Engineer: The target is a Staphylococcus protein containing a helix-turn-helix domain, and the binder is a nanobody, numbered sequentially along its chain.

Target: MTKRKNRDLIKFGSIVREHRMNLSLKKDTRSYFLDDRVRQGLIEYEDLSVKTLTNIENGYNLPSLSTLKILSTALEIDFFQLLADVYDYIPRQ

Starting binder: QVQLVESGGGLVQAGGSLRLACIASGRTDSIEYYAWFRQAPGKEREFVAAISWRINTGYYGESVKGRFTISRDNAKNTVYLQMNRLKPEDTAVYFCAASTRSGGRVQRPDLFDFWGQGTQVTVSS

Modelled complex:
Amino acid sequence: MTKRKNRDLIKFGSIVREHRMNLSLKKDTRSYFLDDRVRQGLIEYEDLSVKTLTNIENGYNLPSLSTLKILSTALEIDFFQLLADVYDYIPRQ
Amino acid sequence: QVQLVESGGGLVQAGGSLRLACIASGRTDSIEYYAWFRQAPGKEREFVAAISWRINTGYYGESVKGRFTISRDNAKNTVYLQMNRLKPEDTAVYFCAASTRSGGRVQRPDLFDFWGQGTQVTVSS
């Protein structure tokens, strides 16, 4: 992973984390977030693991478009707005 | 080292409007969030609003949603708080705050390492 790609993915992940952290949930852990979103009927248990969300937020993985769509629903943000928020941090390679 | 200076406070009648400004100076290029907090006598500091500099997104405390608007002027390193339909309950010292930490919970004061001295807003009935 290049230095530029690493910096971009860290920034991408921090935007995802910002949206999660500011949902005003009772707890700020990723596990609680995912459990809560399943309870609210926004996602299914199988849609997104704690490990996958952790890797995205910490900048280890670029999510697929399918995963980004699941994230937009879980974060209660319009998909195209989430895409606009992260657009500059999508790596070219 | 970031310095924050608030202005625009004062006395206003209920139903009126005020616009606060926060001018940032020093090493501002790494700031991720600016926020407004307020503190009334005998009360804990309360989150009012925050702006994510990178994505230009505003976050608001429940008591001010729909009445207050946070905005920025990048060229002037200035953050504004437009306060409309003011109520006596809005009377407080308003503090500007800044954070260099990304991905944080903006409603928490401990996210913010830099604070202004505050400006008094008084709303009379």
């Amino acid at each position: 992973m290049t230095k530029r790609k690493n910096r971009d993915l860290i920034k991408f992940g921090s935007i995802v984390r910002e949206h999660r952290m500011n949902l005003s949930l009772k707890k700020d852990t990723r596990s609680y977030f995912l459990d809560d979103r399943v309870r609210q009927g926004l996602i299914e248990y199988e849609d997104l693991s704690v490990k996958t969300l952790t890797n995205i937020e910490n900048g280890y993985n670029l999510p697929s478009l399918s995963t980004l769509k699941i994230l937009s629903t879980a974060l209660e943000i319009d998909f195209f707005q989430l895409l606009a928020d992260v657009y500059d941090y999508i790596p070219r390679q | 080292q970031v310095q924050l200076v608030e202005s625009g406070g004062g006395l206003v009648q209920a139903g009126g409007s005020l616009r606060l400004a926060c001018i940032a100076s020093g090493r501002t290029d790494s700031i991720e969030y600016y926020a407004w907090f307020r503190q009334a006598p005998g009360k804990e500091r309360e989150f009012v609003a925050a702006i994510s500099w990178r994505i230009n997104t505003g976050y608001y405390g429940e008591s001010v949603k729909g009445r207050f608007t946070i905005s920025r002027d990048n060229a002037k390193n200035t953050v504004y708080l437009q306060m409309n339909r003011l109520k006596p309950e809005d009377t407080a010292v308003y503090f500007c705050a800044a954070s260099t930490r990304s991905g944080g919970r903006v409603q928490r004061p401990d996210l913010f390492d830099f604070w202004g001295q505050g400006t008094q807003v008084t709303v009379s009935s």

What is the site like?

Analyst: It is mostly helical, with adjoining loops. Binder residues Y33, S52 and Y59 hydrogen-bond to target E18, while the CDR3 backbone at G104 and V106 bonds to target N22. All structures and binding effects here are computed, with none measured.

Engineer: Binder G103, in CDR3, only grazes target S14, R17, E18 and M21. Is binding preserved, improved or reduced following G103P?

Analyst: Reduced, the prediction says, and no reliable pose emerges. Proline may restrict a turn that needs glycine's flexibility. The starting design remains the incumbent, the best so far.

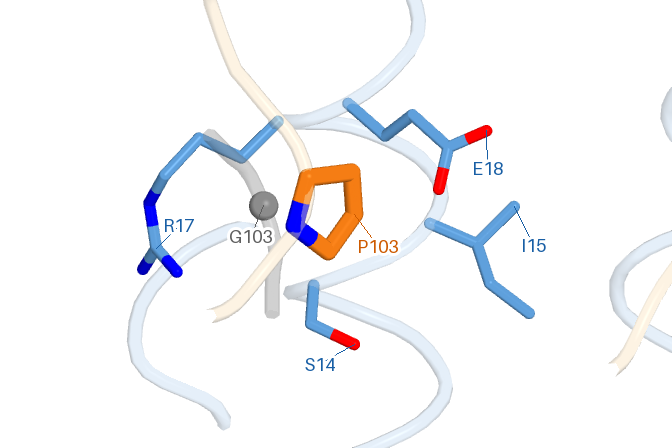
G103P overlaid on the starting pose near target S14, R17 and E18, with the old residue gray, the new orange and target residues blue. Each close-up shows one of several predicted models, with close polar atoms joined by dashes; a bond that most other predictions lack is treated as absent in the text.

Engineer: Y59, in CDR2, hydrogen-bonds to target E18 and rests against E18 and N22. True or false: Y59L would favor binding.

Analyst: False; it is predicted to disfavor binding strongly, leaving the pose uncertain. Leucine has neither the hydroxyl nor the flat ring that probably holds this position in place.

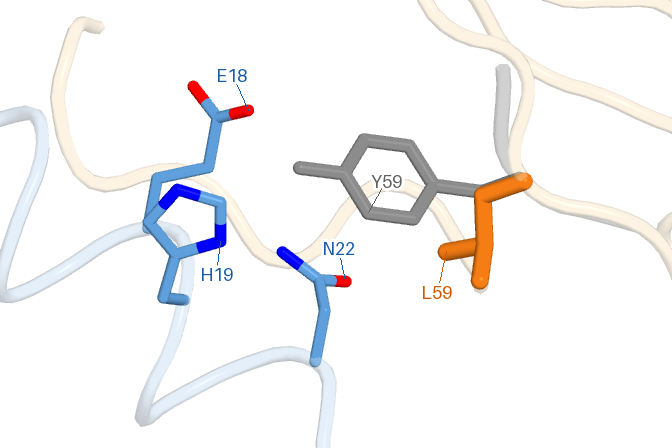
Y59L overlaid on the starting pose beside target E18, H19 and N22.

Engineer: R105, in CDR3, hydrogen-bonds to the backbone of target M21, and G103 makes its glancing contacts. Does G103R+R105E weaken or strengthen the grip?

Analyst: It greatly weakens the predicted grip, with no dependable pose. One substitution adds bulk to the loop and the other reverses a charge, but this design cannot separate their effects.

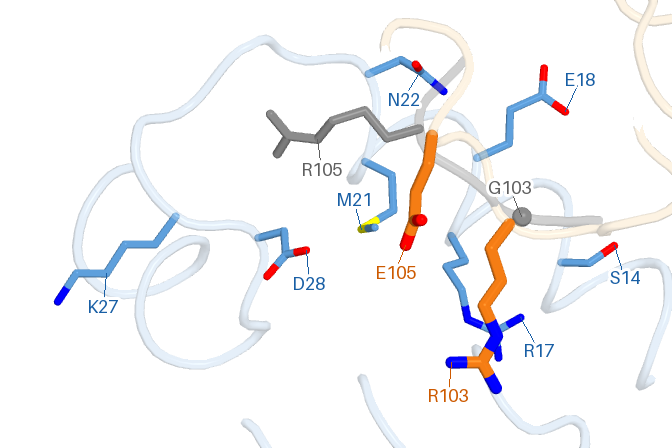
G103R+R105E overlaid on the starting pose near target E18, M21 and D28.

Engineer: R105L changes only that partner of the target's M21 backbone. Is binding preserved, improved or reduced?

Analyst: Sharply reduced in the model, which cannot place the binder with confidence. Leucine's side chain cannot donate a hydrogen bond, so a greasy surface is apparently no replacement for arginine's polar tip.

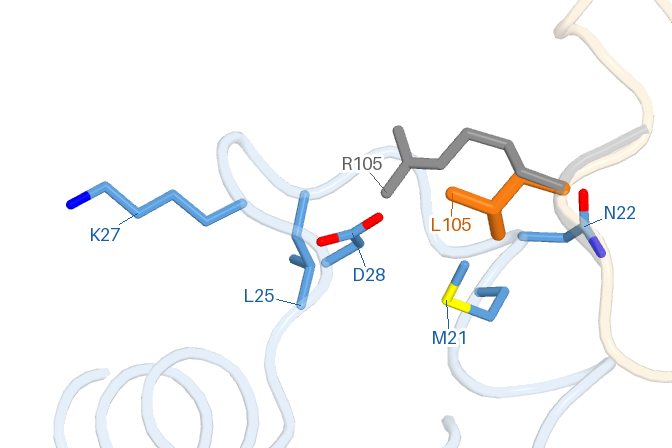
R105L overlaid on the starting pose near target M21, L25 and D28.

Engineer: True or false: R105E alone, replacing the same bond to target M21, would favor binding.

Analyst: False; predicted binding falls steeply and the pose is unreliable. Glutamate cannot donate to a backbone carbonyl and may be repelled by target D28 nearby. This substitution is enough to account for the loss with G103R+R105E.

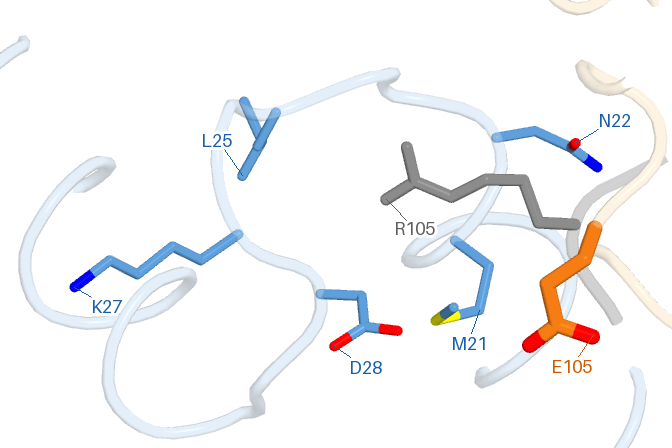
R105E near target M21, K27 and D28.

Engineer: In CDR3, S102 brushes target S14 and R17, and Q107 brushes target S24. Does S102H+Q107A weaken or strengthen the grip?

Analyst: The modelled grip is far weaker, with no clear pose. Such faint original contacts do not explain the loss, and neither substitution can be singled out.

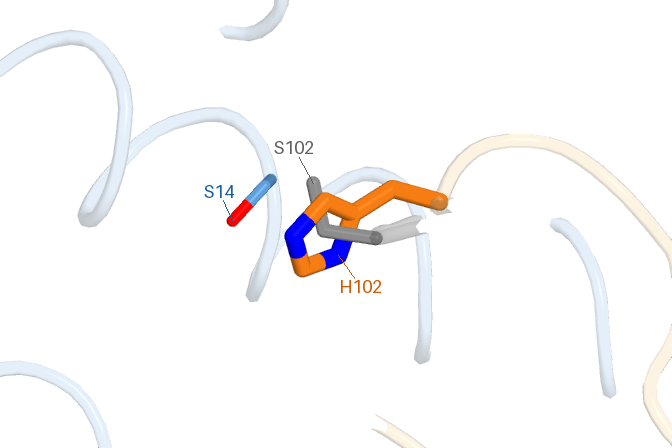
S102H overlaid on the starting pose beside target S14.

Engineer: Y59M replaces the tyrosine that bonds to target E18 and lies against N22. Is binding preserved, improved or reduced?

Analyst: Heavily reduced, by prediction, and the placement is doubtful. Flexible methionine fares poorly, as leucine does, suggesting that the position needs tyrosine's hydroxyl, its ring or both.

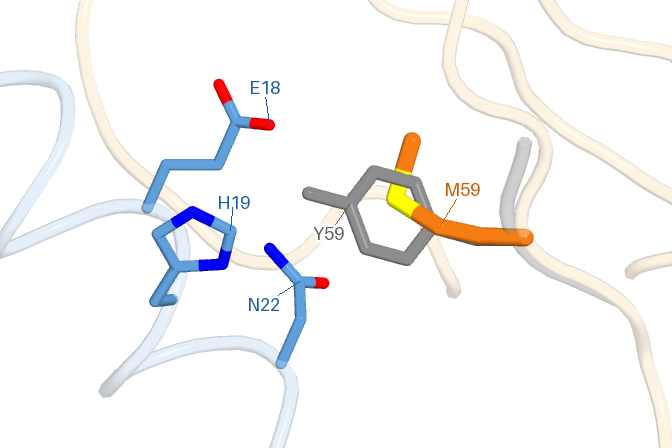
Y59M overlaid on the starting pose beside target E18, H19 and N22.

Engineer: I55, in CDR2, nestles against target I15 and D85. True or false: I55K would favor binding.

Analyst: False; the model strongly disfavors it and settles on no pose. Lysine could in principle pair with D85, but compact hydrophobic contact with I15 probably matters more.

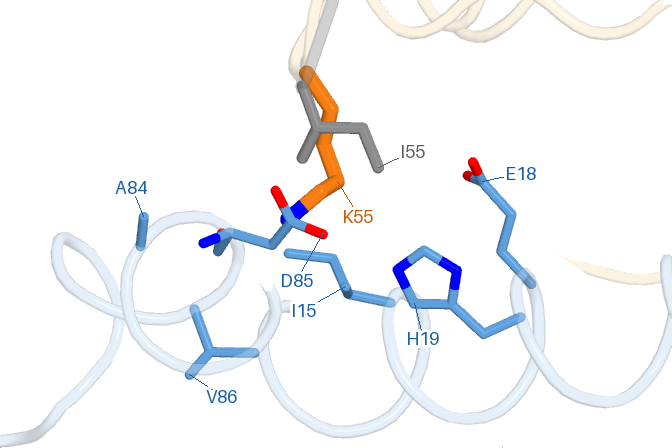
I55K overlaid on the starting pose near target I15, E18 and D85.

Engineer: Does S102L, at the serine that skims target S14 and R17, weaken or strengthen the grip?

Analyst: It strengthens the predicted grip. L102 now packs against S14, so the larger nonpolar side chain probably fills space that serine leaves open. This design becomes the incumbent.

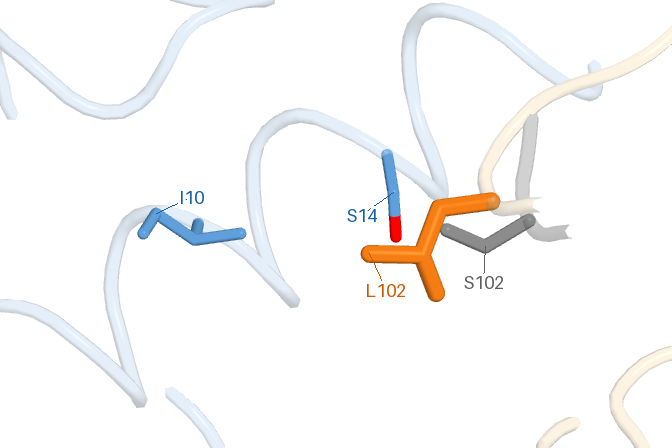
S102L beside target I10 and S14.

Engineer: Y33, in CDR1, both hydrogen-bonds to target E18 and presses against it. Is binding preserved, improved or reduced following Y33E?

Analyst: Much reduced in the prediction, with no trustworthy pose. The likely cause is trading a donor and its ring for a negative charge beside another glutamate.

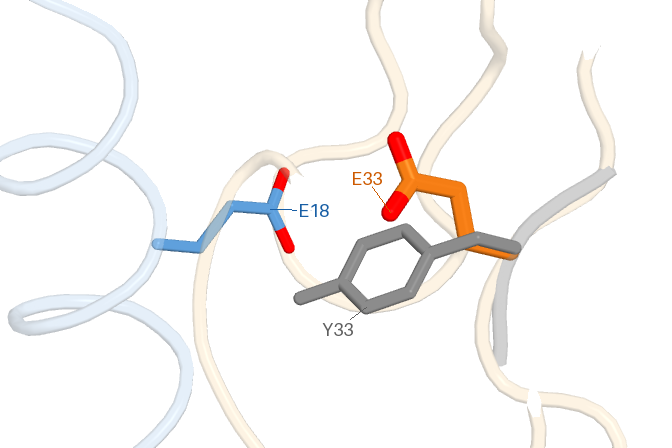
Y33E overlaid on the incumbent's pose beside target E18.

Engineer: Neither T57 in CDR2 nor D110 in CDR3 touches the target consistently. True or false: T57K+D110E would favor binding.

Analyst: True, as modelled. K57 lies against target H19, while E110 still has no stable contact. Lysine's longer reach is a plausible reason, but neither substitution appears alone, so the credit belongs to the pair. Both join S102L in the incumbent.

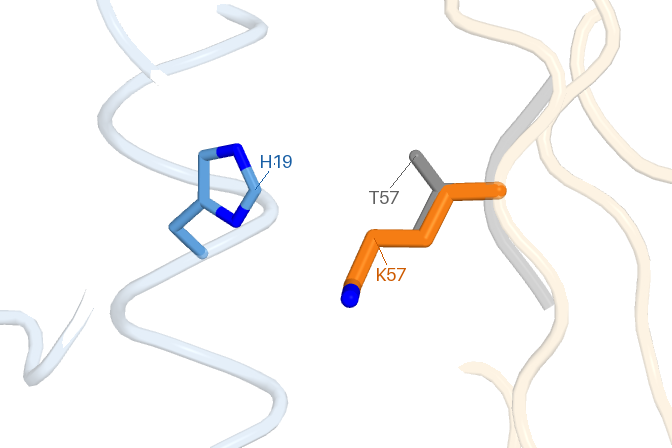
T57K beside target H19.

Engineer: In this incumbent, R105 bonds to the backbones of target M21 and L25, leans on M21 and forms a salt bridge with D28. The V106 backbone bonds to target N22. Does R105F+V106H weaken or strengthen the grip?

Analyst: It is expected to weaken it severely, and the pose is unresolved. Phenylalanine can supply none of arginine's polar links, which fits the earlier losses at 105, though V106H may contribute too.

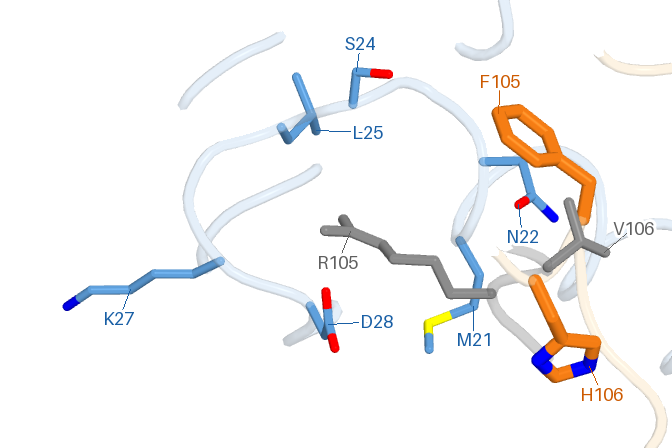
R105F+V106H overlaid on the incumbent's pose near target M21, N22 and D28.

Engineer: I55Y+R105Y changes both the contact with target I15 and D85 and the links to M21, L25 and D28. Is binding preserved, improved or reduced?

Analyst: Predicted binding is greatly reduced, without a credible pose. Tyrosine cannot form the salt bridge at 105 and may fit poorly at 55; their shares of the loss are unknown.

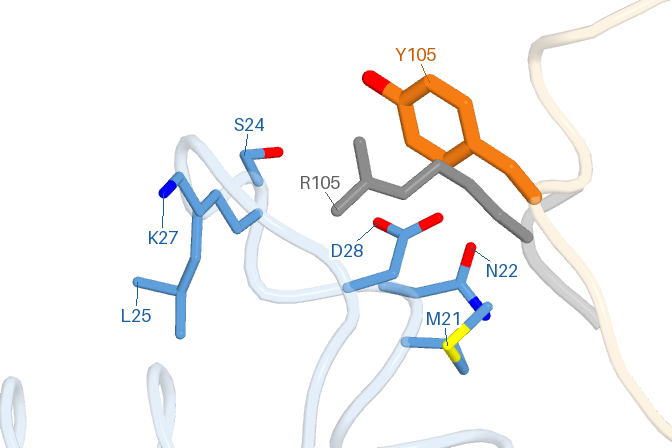
R105Y overlaid on the incumbent's pose near target M21, L25 and D28.

Engineer: Q107 has only slight contact with target S24, and F112, also in CDR3, has no lasting contact. True or false: Q107P+F112Y would favor binding.

Analyst: False; computed binding drops a long way, and the placement is uncertain. Direct contacts do not explain it. Either substitution might disturb the shape of CDR3.

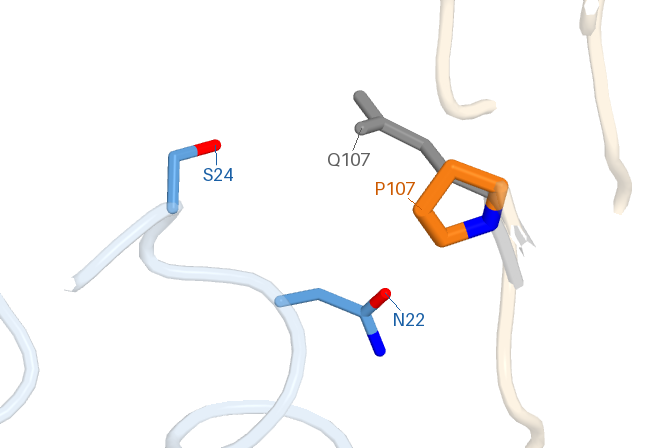
Q107P overlaid on the incumbent's pose near target N22 and S24.

Engineer: R54, in CDR2, packs against target K11, I15 and Y89 and hydrogen-bonds to Y89, with its positive charge close to that of K11. Does R54L weaken or strengthen the grip?

Analyst: The model has it strengthening the grip. L54 keeps all three packing partners but loses the hydrogen bond, and binder E32 gains a salt bridge with K11. Removing the repulsion probably lets K11 pair with E32, outweighing the lost bond. The incumbent takes on R54L.

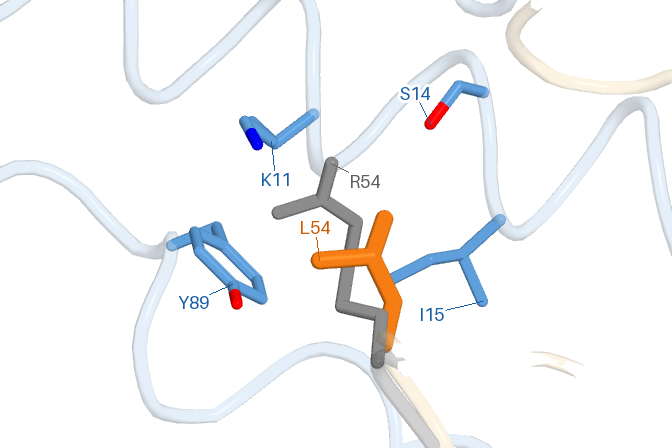
R54L among target K11, S14, I15 and Y89.

Engineer: G104, in CDR3, bonds to target N22 through its backbone. Is binding preserved, improved or reduced following G104S?

Analyst: Drastically reduced, according to the prediction, with no firm pose. Serine could make the same backbone bond, so the loop may need a conformation that glycine adopts more easily. The incumbent stands.

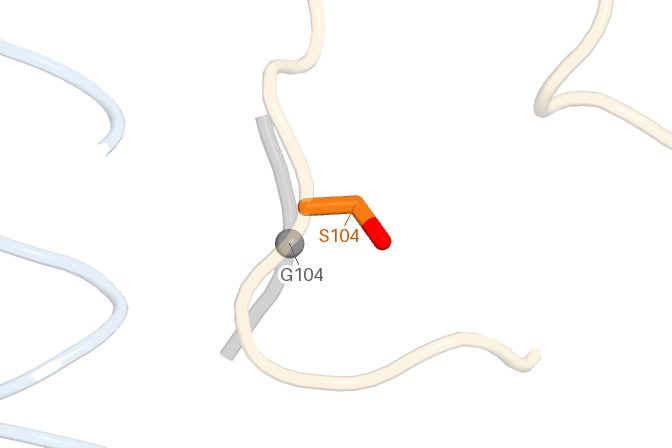
G104S, with no target residue close enough to be drawn.

Engineer: Which design is best overall?

Analyst: The one carrying R54L+T57K+S102L+D110E. Its predicted binding is far better than the starting binder's, and its modelled interface is confident.

Final binder: QVQLVESGGGLVQAGGSLRLACIASGRTDSIEYYAWFRQAPGKEREFVAAISWLINKGYYGESVKGRFTISRDNAKNTVYLQMNRLKPEDTAVYFCAASTRLGGRVQRPELFDFWGQGTQVTVSS

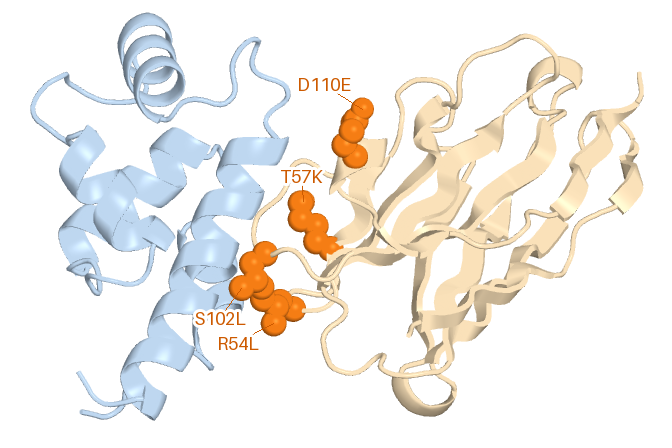
The final complex, with the target pale blue, the binder pale orange and the side chains that differ from the start as orange spheres.

Engineer: What does this target want from a binder?

Analyst: The predictions favor hydrogen-bond donors around target E18, supplied by binder Y33, S52 and Y59. They favor arginine at binder 105, reaching the target's M21 and L25 backbones and D28, which binder R108 also pairs with. Glycines at binder 103 and 104 seem to suit the loop whose backbone meets target N22.

Around that polar core, they favor aliphatic packing: binder I55 and L54 against target I15, and binder L102 against target S14. Binder E32 complements target K11, and binder K57 reaches target H19, though its benefit is seen only together with D110E.

They disfavor positive charge at binder 54 or 55, an acid at 33, leucine or methionine at 59, and every tested replacement of R105. Lightly touching CDR3 positions also call for caution, since they may shape the loop that carries the key bonds.